Edits to a minibinder against the endonuclease VapC

The target was the tRNA(fMet)-specific endonuclease VapC from Betaproteobacteria.

Target sequence: MKVNRVYLDACIVIYYVQQHPRYVDGITRAMLPAKSPKPQLVVSDLTRLECRVFPMRRHDDRLLAEYDAFFTLPAVRHMLMDTAVFDLATRLRAQHNLKTPDALHLAAAIHAGCQEFWTNDDRLAQAAAGHITLVSFDETQ

Starting binder, a 63-residue minibinder: NPPTREELERMLAEAKDEYAQTDAILQKLVGAGNDGRMARIARLHLPKIASDIRDYKERLARL

Predicted complex (target, then binder):
């Protein structure tokens, strides 16, 4: 039995923590599956940065505390973005014309050995092909 | 490949620790008067962790 390792981009974390009415049920079912062990949730400091910019700008201390609680859940593992991650991100950006944050997220997920990358952004589809499975929660179903 | 006894024992120990830490986060949120969205999320995670603990114990018993 292998525990599935999944990388979360910021939009997924935002939808989950804020309980977005369109997306939260699908994300919850994926995080807390009824019939299998729950996945290991992987984030990076970039994920944390992207989640905290808007609430920090608006001085929303309650929402900042909610993100802090999420990022301290033991279910949430933090991936270090070291030189190897930046080198892979450089190659991905050169090959696929990705913006730097997108390349860093994808490189971190690949380097961490994640099987899935959770995002509602299809810009990564070509770059992810052959490396990691994209999982989207933005379909009408 | 199914997990070994050693792998299951490690997974069980980690899940028990995860349950305790998640429960501590919930109690801290509630104790601070923050019984909102993250407290709801922690309450959803606890039964799932407990279910995984039960599954690991059952698998160990069958080895």
């Amino acid at each position: 039995m292998k525990v599935n390792r999944v990388y979360l981009d910021a939009c997924i974390v935002i939808y989950y923590v804020q309980q977005h009415p369109r997306y939260v049920d699908g994300i919850t079912r994926a995080m807390l599956p009824a019939k299998s062990p729950k996945p290991q949730l992987v984030v990076s400091d970039l994920t944390r940065l992207e989640c905290r910019v808007f609430p920090m700008r608006r001085h929303d201390d309650r929402l900042l505390a909610e993100y802090d609680a999420f990022f301290t859940l033991p279910a949430v593992r933090h991936m270090l973005m070291d030189t190897a991650v930046f080198d892979l991100a450089t190659r991905l950006r050169a090959q696929h014309n990705l913006k730097t944050p997108d390349a860093l997220h994808l490189a971190a997920a690949i380097h961490a050995g994640c099987q899935e990358f959770w995002t509602n952004d299809d810009r990564l589809a070509q770059a992810a092909a052959g490396h990691i499975t994209l999982v989207s929660f933005d379909e009408t179903q | 490949n199914p997990p070994t006894r050693e792998e299951l024992e490690r997974m069980l120990a980690e899940a028990k620790d995860e349950y305790a830490q998640t429960d501590a986060i919930l109690q801290k949120l509630v104790g601070a008067g923050n019984d909102g969205r993250m407290a709801r999320i922690a309450r959803l995670h606890l039964p799932k962790i407990a279910s995984d603990i039960r599954d690991y114990k059952e698998r160990l018993a069958r080895l």

All structures and binding effects described here were predicted by a model, not measured in an experiment.

Step 1 combined I41E and D52K in the binder's second helix. I41 had rested against target Y16 and Q19, and D52 had hydrogen-bonded to the backbone of target K38. With these edits, the binder ended up with far worse predicted binding, and the starting design remained the incumbent. The variant had no reliable placement on the target. Putting a charge at a packing position and setting a lysine beside the target's lysine could each have been costly.

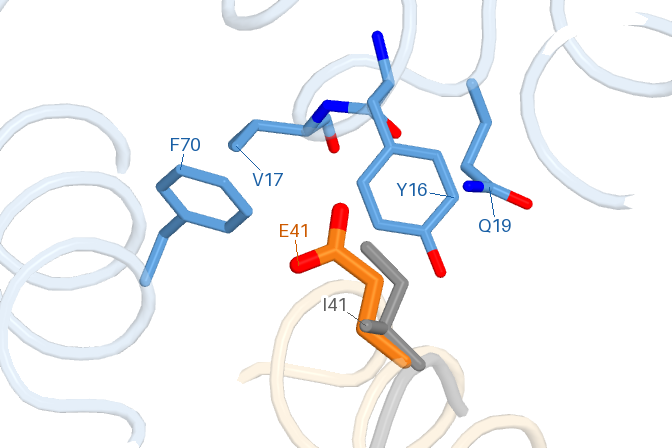
I41E near target Y16, V17, Q19 and F70, overlaid on the earlier pose, with the old side chain gray, the new one orange and target residues blue. The close-ups each come from a single predicted structure, whose polar contacts are dashed; the discussion ignores those that don't recur across predictions.

Step 2 paired G36N, in the loop between the binder's helices, with Y56N in the second helix. G36 had only grazed target R62, while Y56 had lain against target M1. For this pair, predicted binding was lower, and neither edit was kept. N36 reached target E66, but N56 found no lasting partner, and binder I49 lost its packing on target K38. Losing either the aromatic ring or the glycine's backbone freedom might have been responsible.

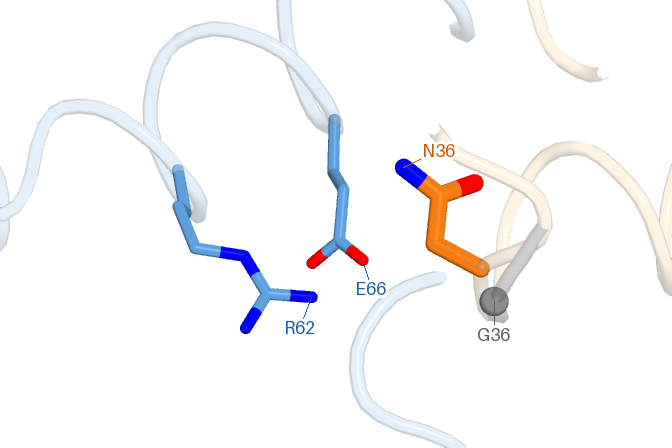
G36N beside target R62 and E66.

Step 3 was L44Y, at a second-helix leucine that had just brushed target T28 and L32. The variant was predicted to bind far less avidly than the incumbent and was dropped. No dependable pose emerged. The leucine's light contacts did not explain so large a loss, though a long, rigid tyrosine may have lacked room there.

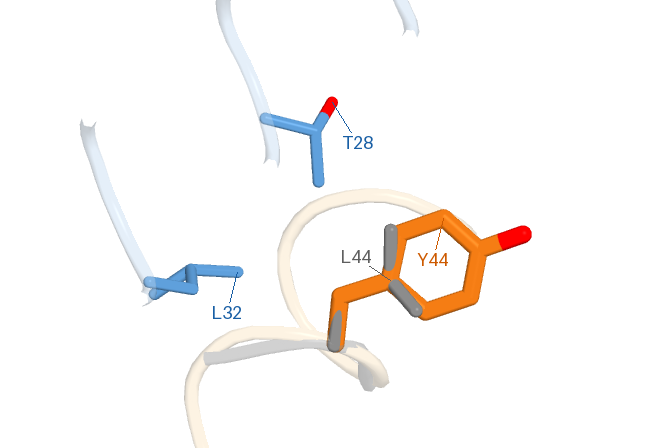
L44Y with target T28 and L32.

Step 4 was H45R, also in the second helix. The histidine had hydrogen-bonded to target Y16 and leaned on target L32. The edit was predicted to make a far looser binder, so the incumbent stayed. The model could not place this variant with confidence. Arginine probably suited the site poorly because it replaced a ring with a flexible, positively charged chain among largely nonpolar neighbours and close to target K38.

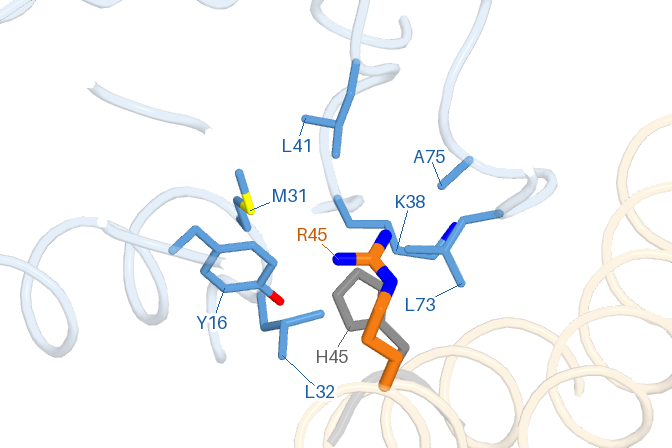
H45R among target Y16, M31, L32, K38, L41, L73 and A75.

Step 5 combined E18K in the binder's first helix with L44K. E18 had formed a salt bridge with target K38 and packed against target P74 and A75; L44 had lain at the edge of target T28 and L32. Against the incumbent, the variant lost heavily on predicted affinity and was discarded. Its position on the target was uncertain. Charge reversal at 18 could have turned attraction into repulsion, but the accompanying loss of leucine meant the cause could not be pinned down.

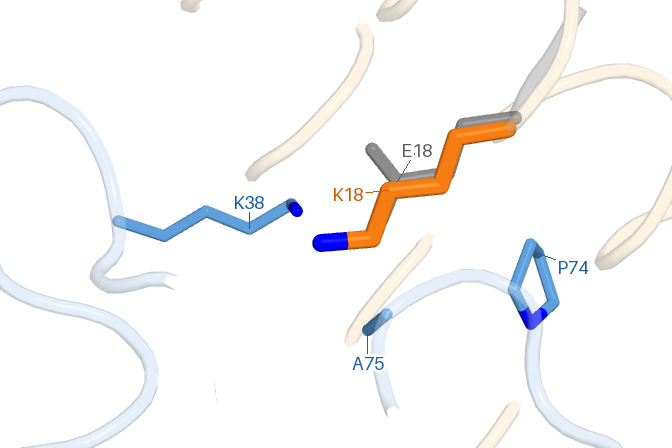
E18K near target K38, P74 and A75, with the variant overlaid on the earlier pose.

Step 6 was I41M, replacing the isoleucine that sat against target Y16 and Q19. The binder ended up binding far worse in the prediction, and I41 was retained. Again there was no trustworthy pose. Since methionine is also hydrophobic, the result suggested that shape mattered here, with a compact, branched side chain fitting where a longer, flexible one did not.

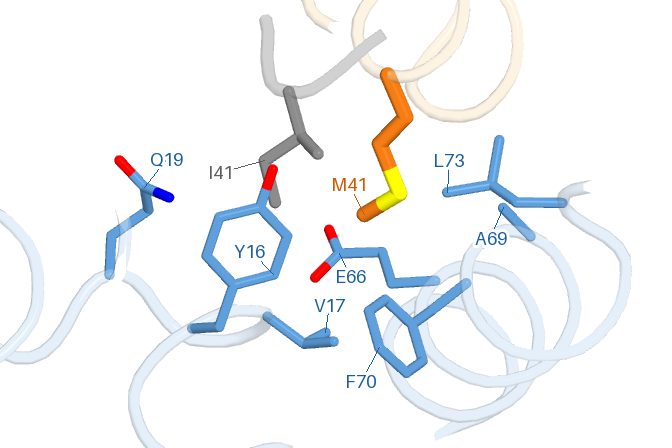
I41M with nearby target residues including Y16, V17, Q19 and F70.

Step 7 was T22V in the first helix, where the threonine had made only glancing contact with target L73 and P74. For T22V, predicted binding was higher, and the variant became the incumbent. V22 packed against both residues. Binder I25 also gained target A69 and T72, and the backbone of binder G33 hydrogen-bonded to target R62, although binder E18, R37 and I49 each gave up some packing. Swapping a hydroxyl for a methyl group at nearly constant size probably made a better match for this nonpolar patch.

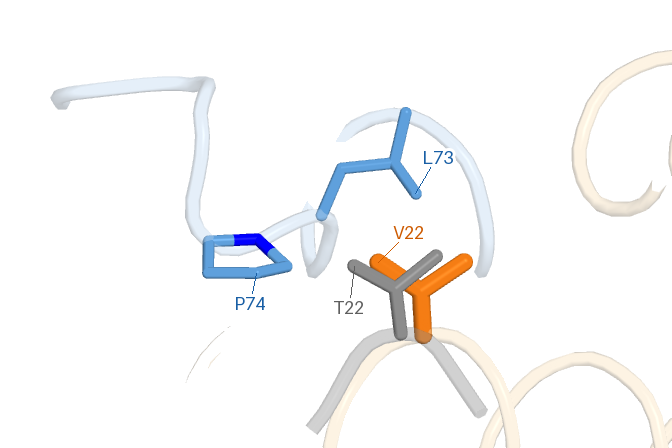
T22V beside target L73 and P74.

Step 8 put D35Q in the binder's loop together with I41R. D35 had scarcely reached target R62, while I41 in the incumbent had packed against target Y16, V17 and Q19. The variant was expected to bind far less avidly than the incumbent and was not kept. No convincing arrangement of the complex was found. A long, charged residue at 41 was a plausible cause, given the earlier edits there, but removing a negative charge near target R62 could also have contributed.

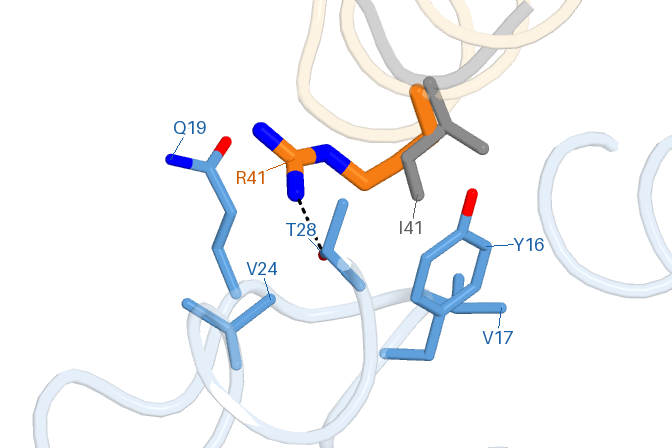
I41R with target Y16, V17, Q19, V24 and T28.

Step 9 combined E18Q with M38N in the second helix. Binder E18 had paired with target K38 and touched target P74. Binder M38 had nestled against target E66, A69, F70 and L73, with a backbone hydrogen bond to E66. The edits were predicted to make a far looser binder, leaving the incumbent in place. The variant had no well-defined pose. It had lost both the charge for a salt bridge and a hydrophobic anchor, and either loss might have been enough.

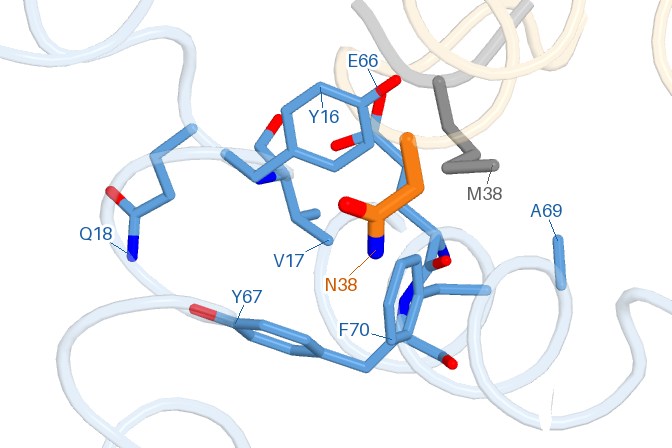
M38N overlaid on the earlier pose, near target residues including E66, A69 and F70.

Step 10 paired I41T with I49L, both in the second helix. I41 had covered target Y16, V17 and Q19, whereas I49 had hardly met target K38. Against the incumbent, this variant lost by a wide margin on predicted affinity and was set aside. T41 hydrogen-bonded to target Y16 but lacked the isoleucine's packing, and L49 made no persistent contact. Binder V22 also lost target L73. The new hydrogen bond may have been poor compensation for lost nonpolar surface, although this step could not separate the two edits.

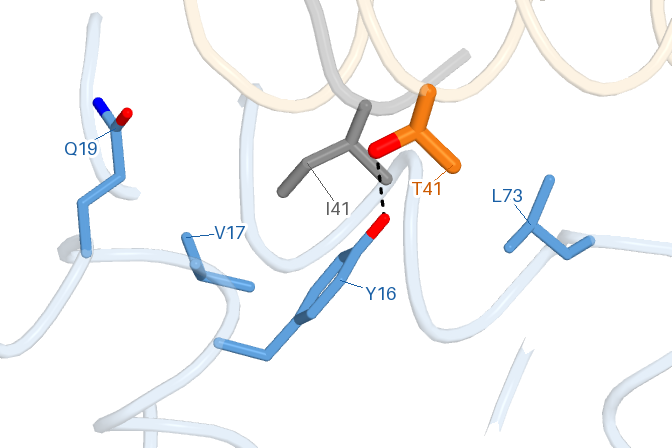
I41T with target Y16, V17, Q19 and L73.

Step 11 combined L29Q in the first helix with D35E in the loop. L29 had packed against target A69, and D35 had been on the fringe of target R62. The binder ended up with far worse predicted binding, so neither edit was carried forward. Neither new side chain held a contact, and binder G33 and N34 lost their hydrogen bonds to target R62. A polar residue facing alanine, a disturbed loop, or both could have accounted for the decline.

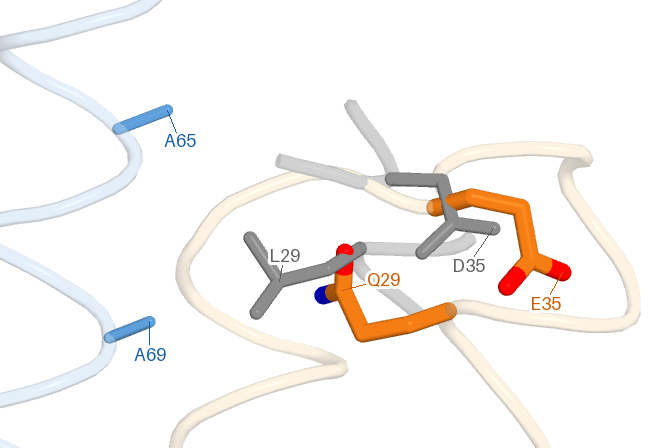
L29Q and D35E, with target A65 and A69.

Step 12 was D52V, at an aspartate that had only skimmed target K38 in the incumbent. For D52V, computed binding was far lower, and the aspartate stayed. V52 had no stable target contact. Elsewhere, binder R37 shifted toward target Y16 and lost its salt bridge with target E66, while binder V22 lost target L73. The local contacts did not explain the size of the drop, but the negative charge may have helped by attracting target K38 from a distance.

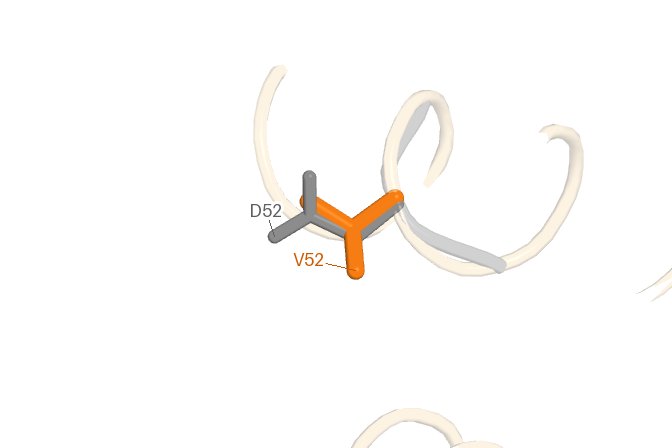
D52V, with the old binder overlaid on the new pose and no target residue close enough to be drawn.

Step 13 was H45W, replacing the histidine that hydrogen-bonded to target Y16 and touched target L32. The variant was predicted to bind more avidly than the incumbent and took its place. W45 kept both interactions and extended its packing to target K38, L41, L73 and A75, although binder V22 lost target L73 and binder R37 lost its salt bridge with target E66. Tryptophan apparently filled a largely hydrophobic pocket while still offering a ring NH for hydrogen bonding. Set beside H45R, this suggested that the site favored a broad, neutral ring rather than length alone.

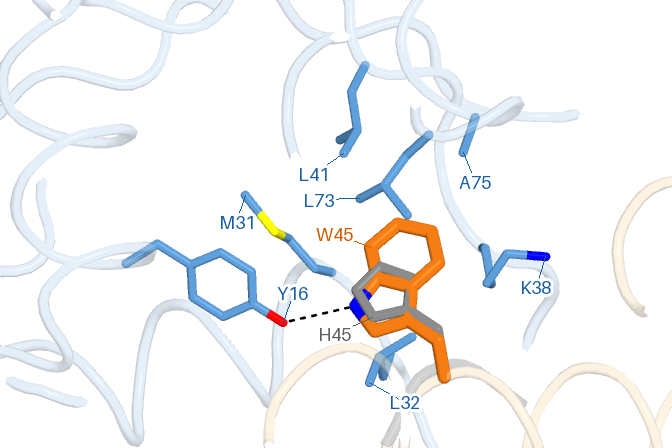
H45W among target Y16, M31, L32, K38, L41, L73 and A75.

Step 14 combined K48R and R62A in the binder's second helix. K48 had packed against target L32 and K38 and hydrogen-bonded to the backbone of target P33 and S36; the binder's own R62 had made no regular contact with the target. The pair was predicted to make a tighter binder, and this variant became the incumbent. R48 kept the lysine's partners and A62 stayed clear of the target, while binder W45 gained target M31 and binder D52 formed a salt bridge with target K38. Arginine's guanidinium group may have engaged the backbone carbonyls better, but neither edit was tested alone.

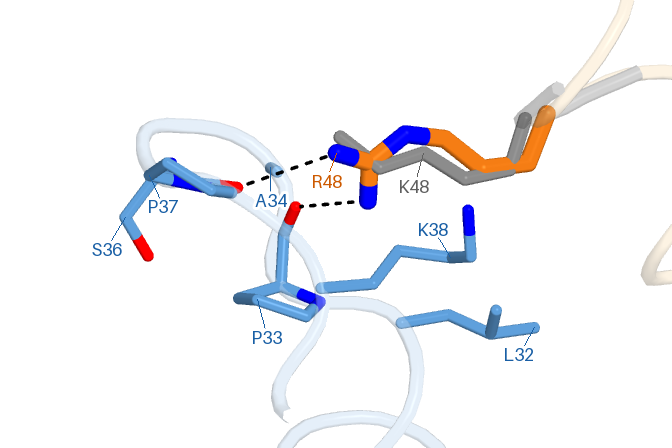
K48R beside target L32, P33, A34, S36, P37 and K38.

Step 15 was I41T on its own, at the isoleucine still packed against target Y16, V17 and Q19. Against the incumbent, the variant lost badly on predicted affinity and was dropped. T41 touched target Y16 and hydrogen-bonded to target Q19 but no longer reached target V17, and binder M38 lost target L73. Threonine is branched like isoleucine but smaller and polar, so the position seemed to need nonpolar bulk as well as shape.

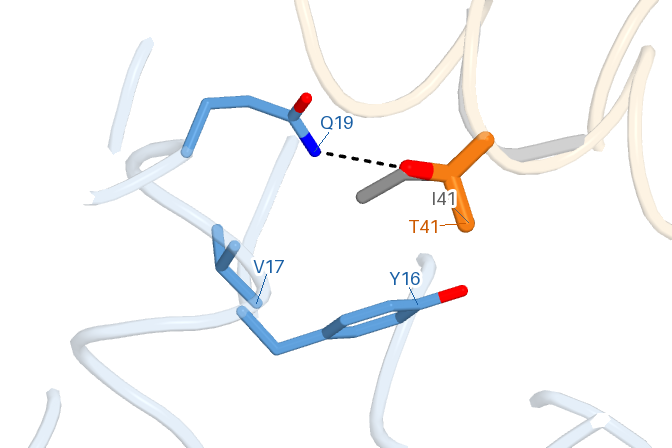
I41T beside target Y16, V17 and Q19.

Step 16 was M38Y. The methionine had lain against target E66, A69, F70 and L73, with its backbone hydrogen-bonded to E66. The binder ended up with far worse modelled binding, and the incumbent stood. Y38 packed against target R62 and E66 instead, leaving the hydrophobic patch, and binder R37 lost its contacts with target Q18 and Q19. The rigid ring probably could not settle where methionine had. Together with M38N, this pointed to a need for a flexible, nonpolar side chain.

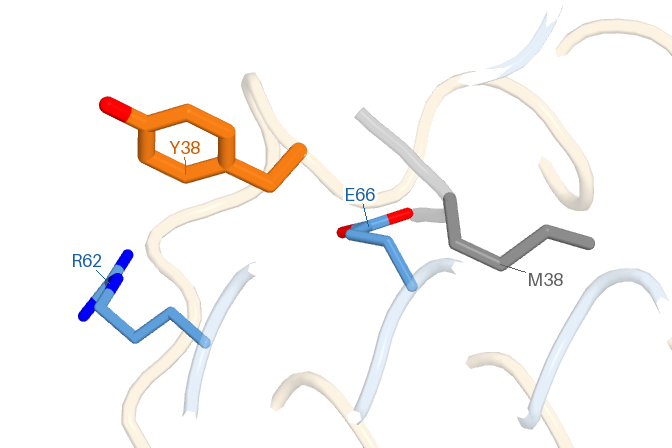
M38Y with target R62 and E66, the old binder overlaid on the new pose.

The best design overall came from step 14 and carried T22V, H45W, K48R and R62A. It was predicted to bind far better than the starting design, with a confidently modelled interface.

Final binder sequence: NPPTREELERMLAEAKDEYAQVDAILQKLVGAGNDGRMARIARLWLPRIASDIRDYKERLAAL

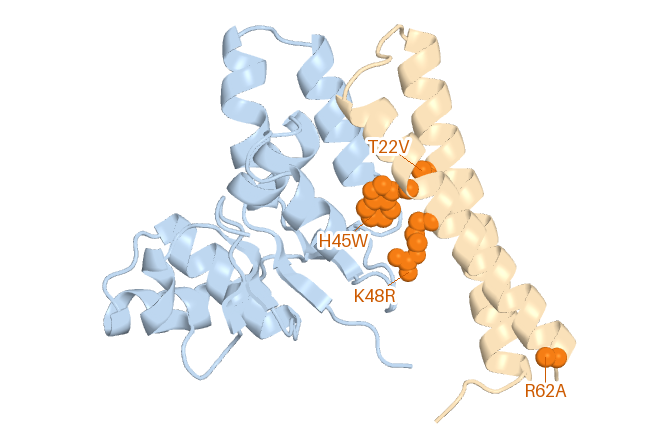
The final complex, with the target pale blue, the binder pale orange and the side chains that differ from the start shown as orange spheres.

The predictions favored a binder with closely fitted hydrophobic side chains at the centre of the interface: methionine at 38 against target A69, F70 and L73, isoleucine at 41 against target Y16, V17 and Q19, and tryptophan at 45, packing among target M31, L32, L41, L73 and A75 while hydrogen-bonding to Y16. From the first helix, valine was preferred to threonine at 22 beside target P74, and binder I25 and L29 extended the nonpolar contact over target A69.

Around that centre, the favored design placed the acidic binder residues E18 and D52 beside target K38, and a basic residue at 48 toward the backbone of target P33 and S36. Binder G33 and N34 held target R62, and binder R37 paired with target E66. The predictions argued against longer or polar replacements for binder I41, tyrosine at 38 or 44, arginine at 45 and valine at 52. Removing the charge at binder position 18 or placing polar residues at 29 or 38 also looked unfavorable, though those edits were only tried alongside others.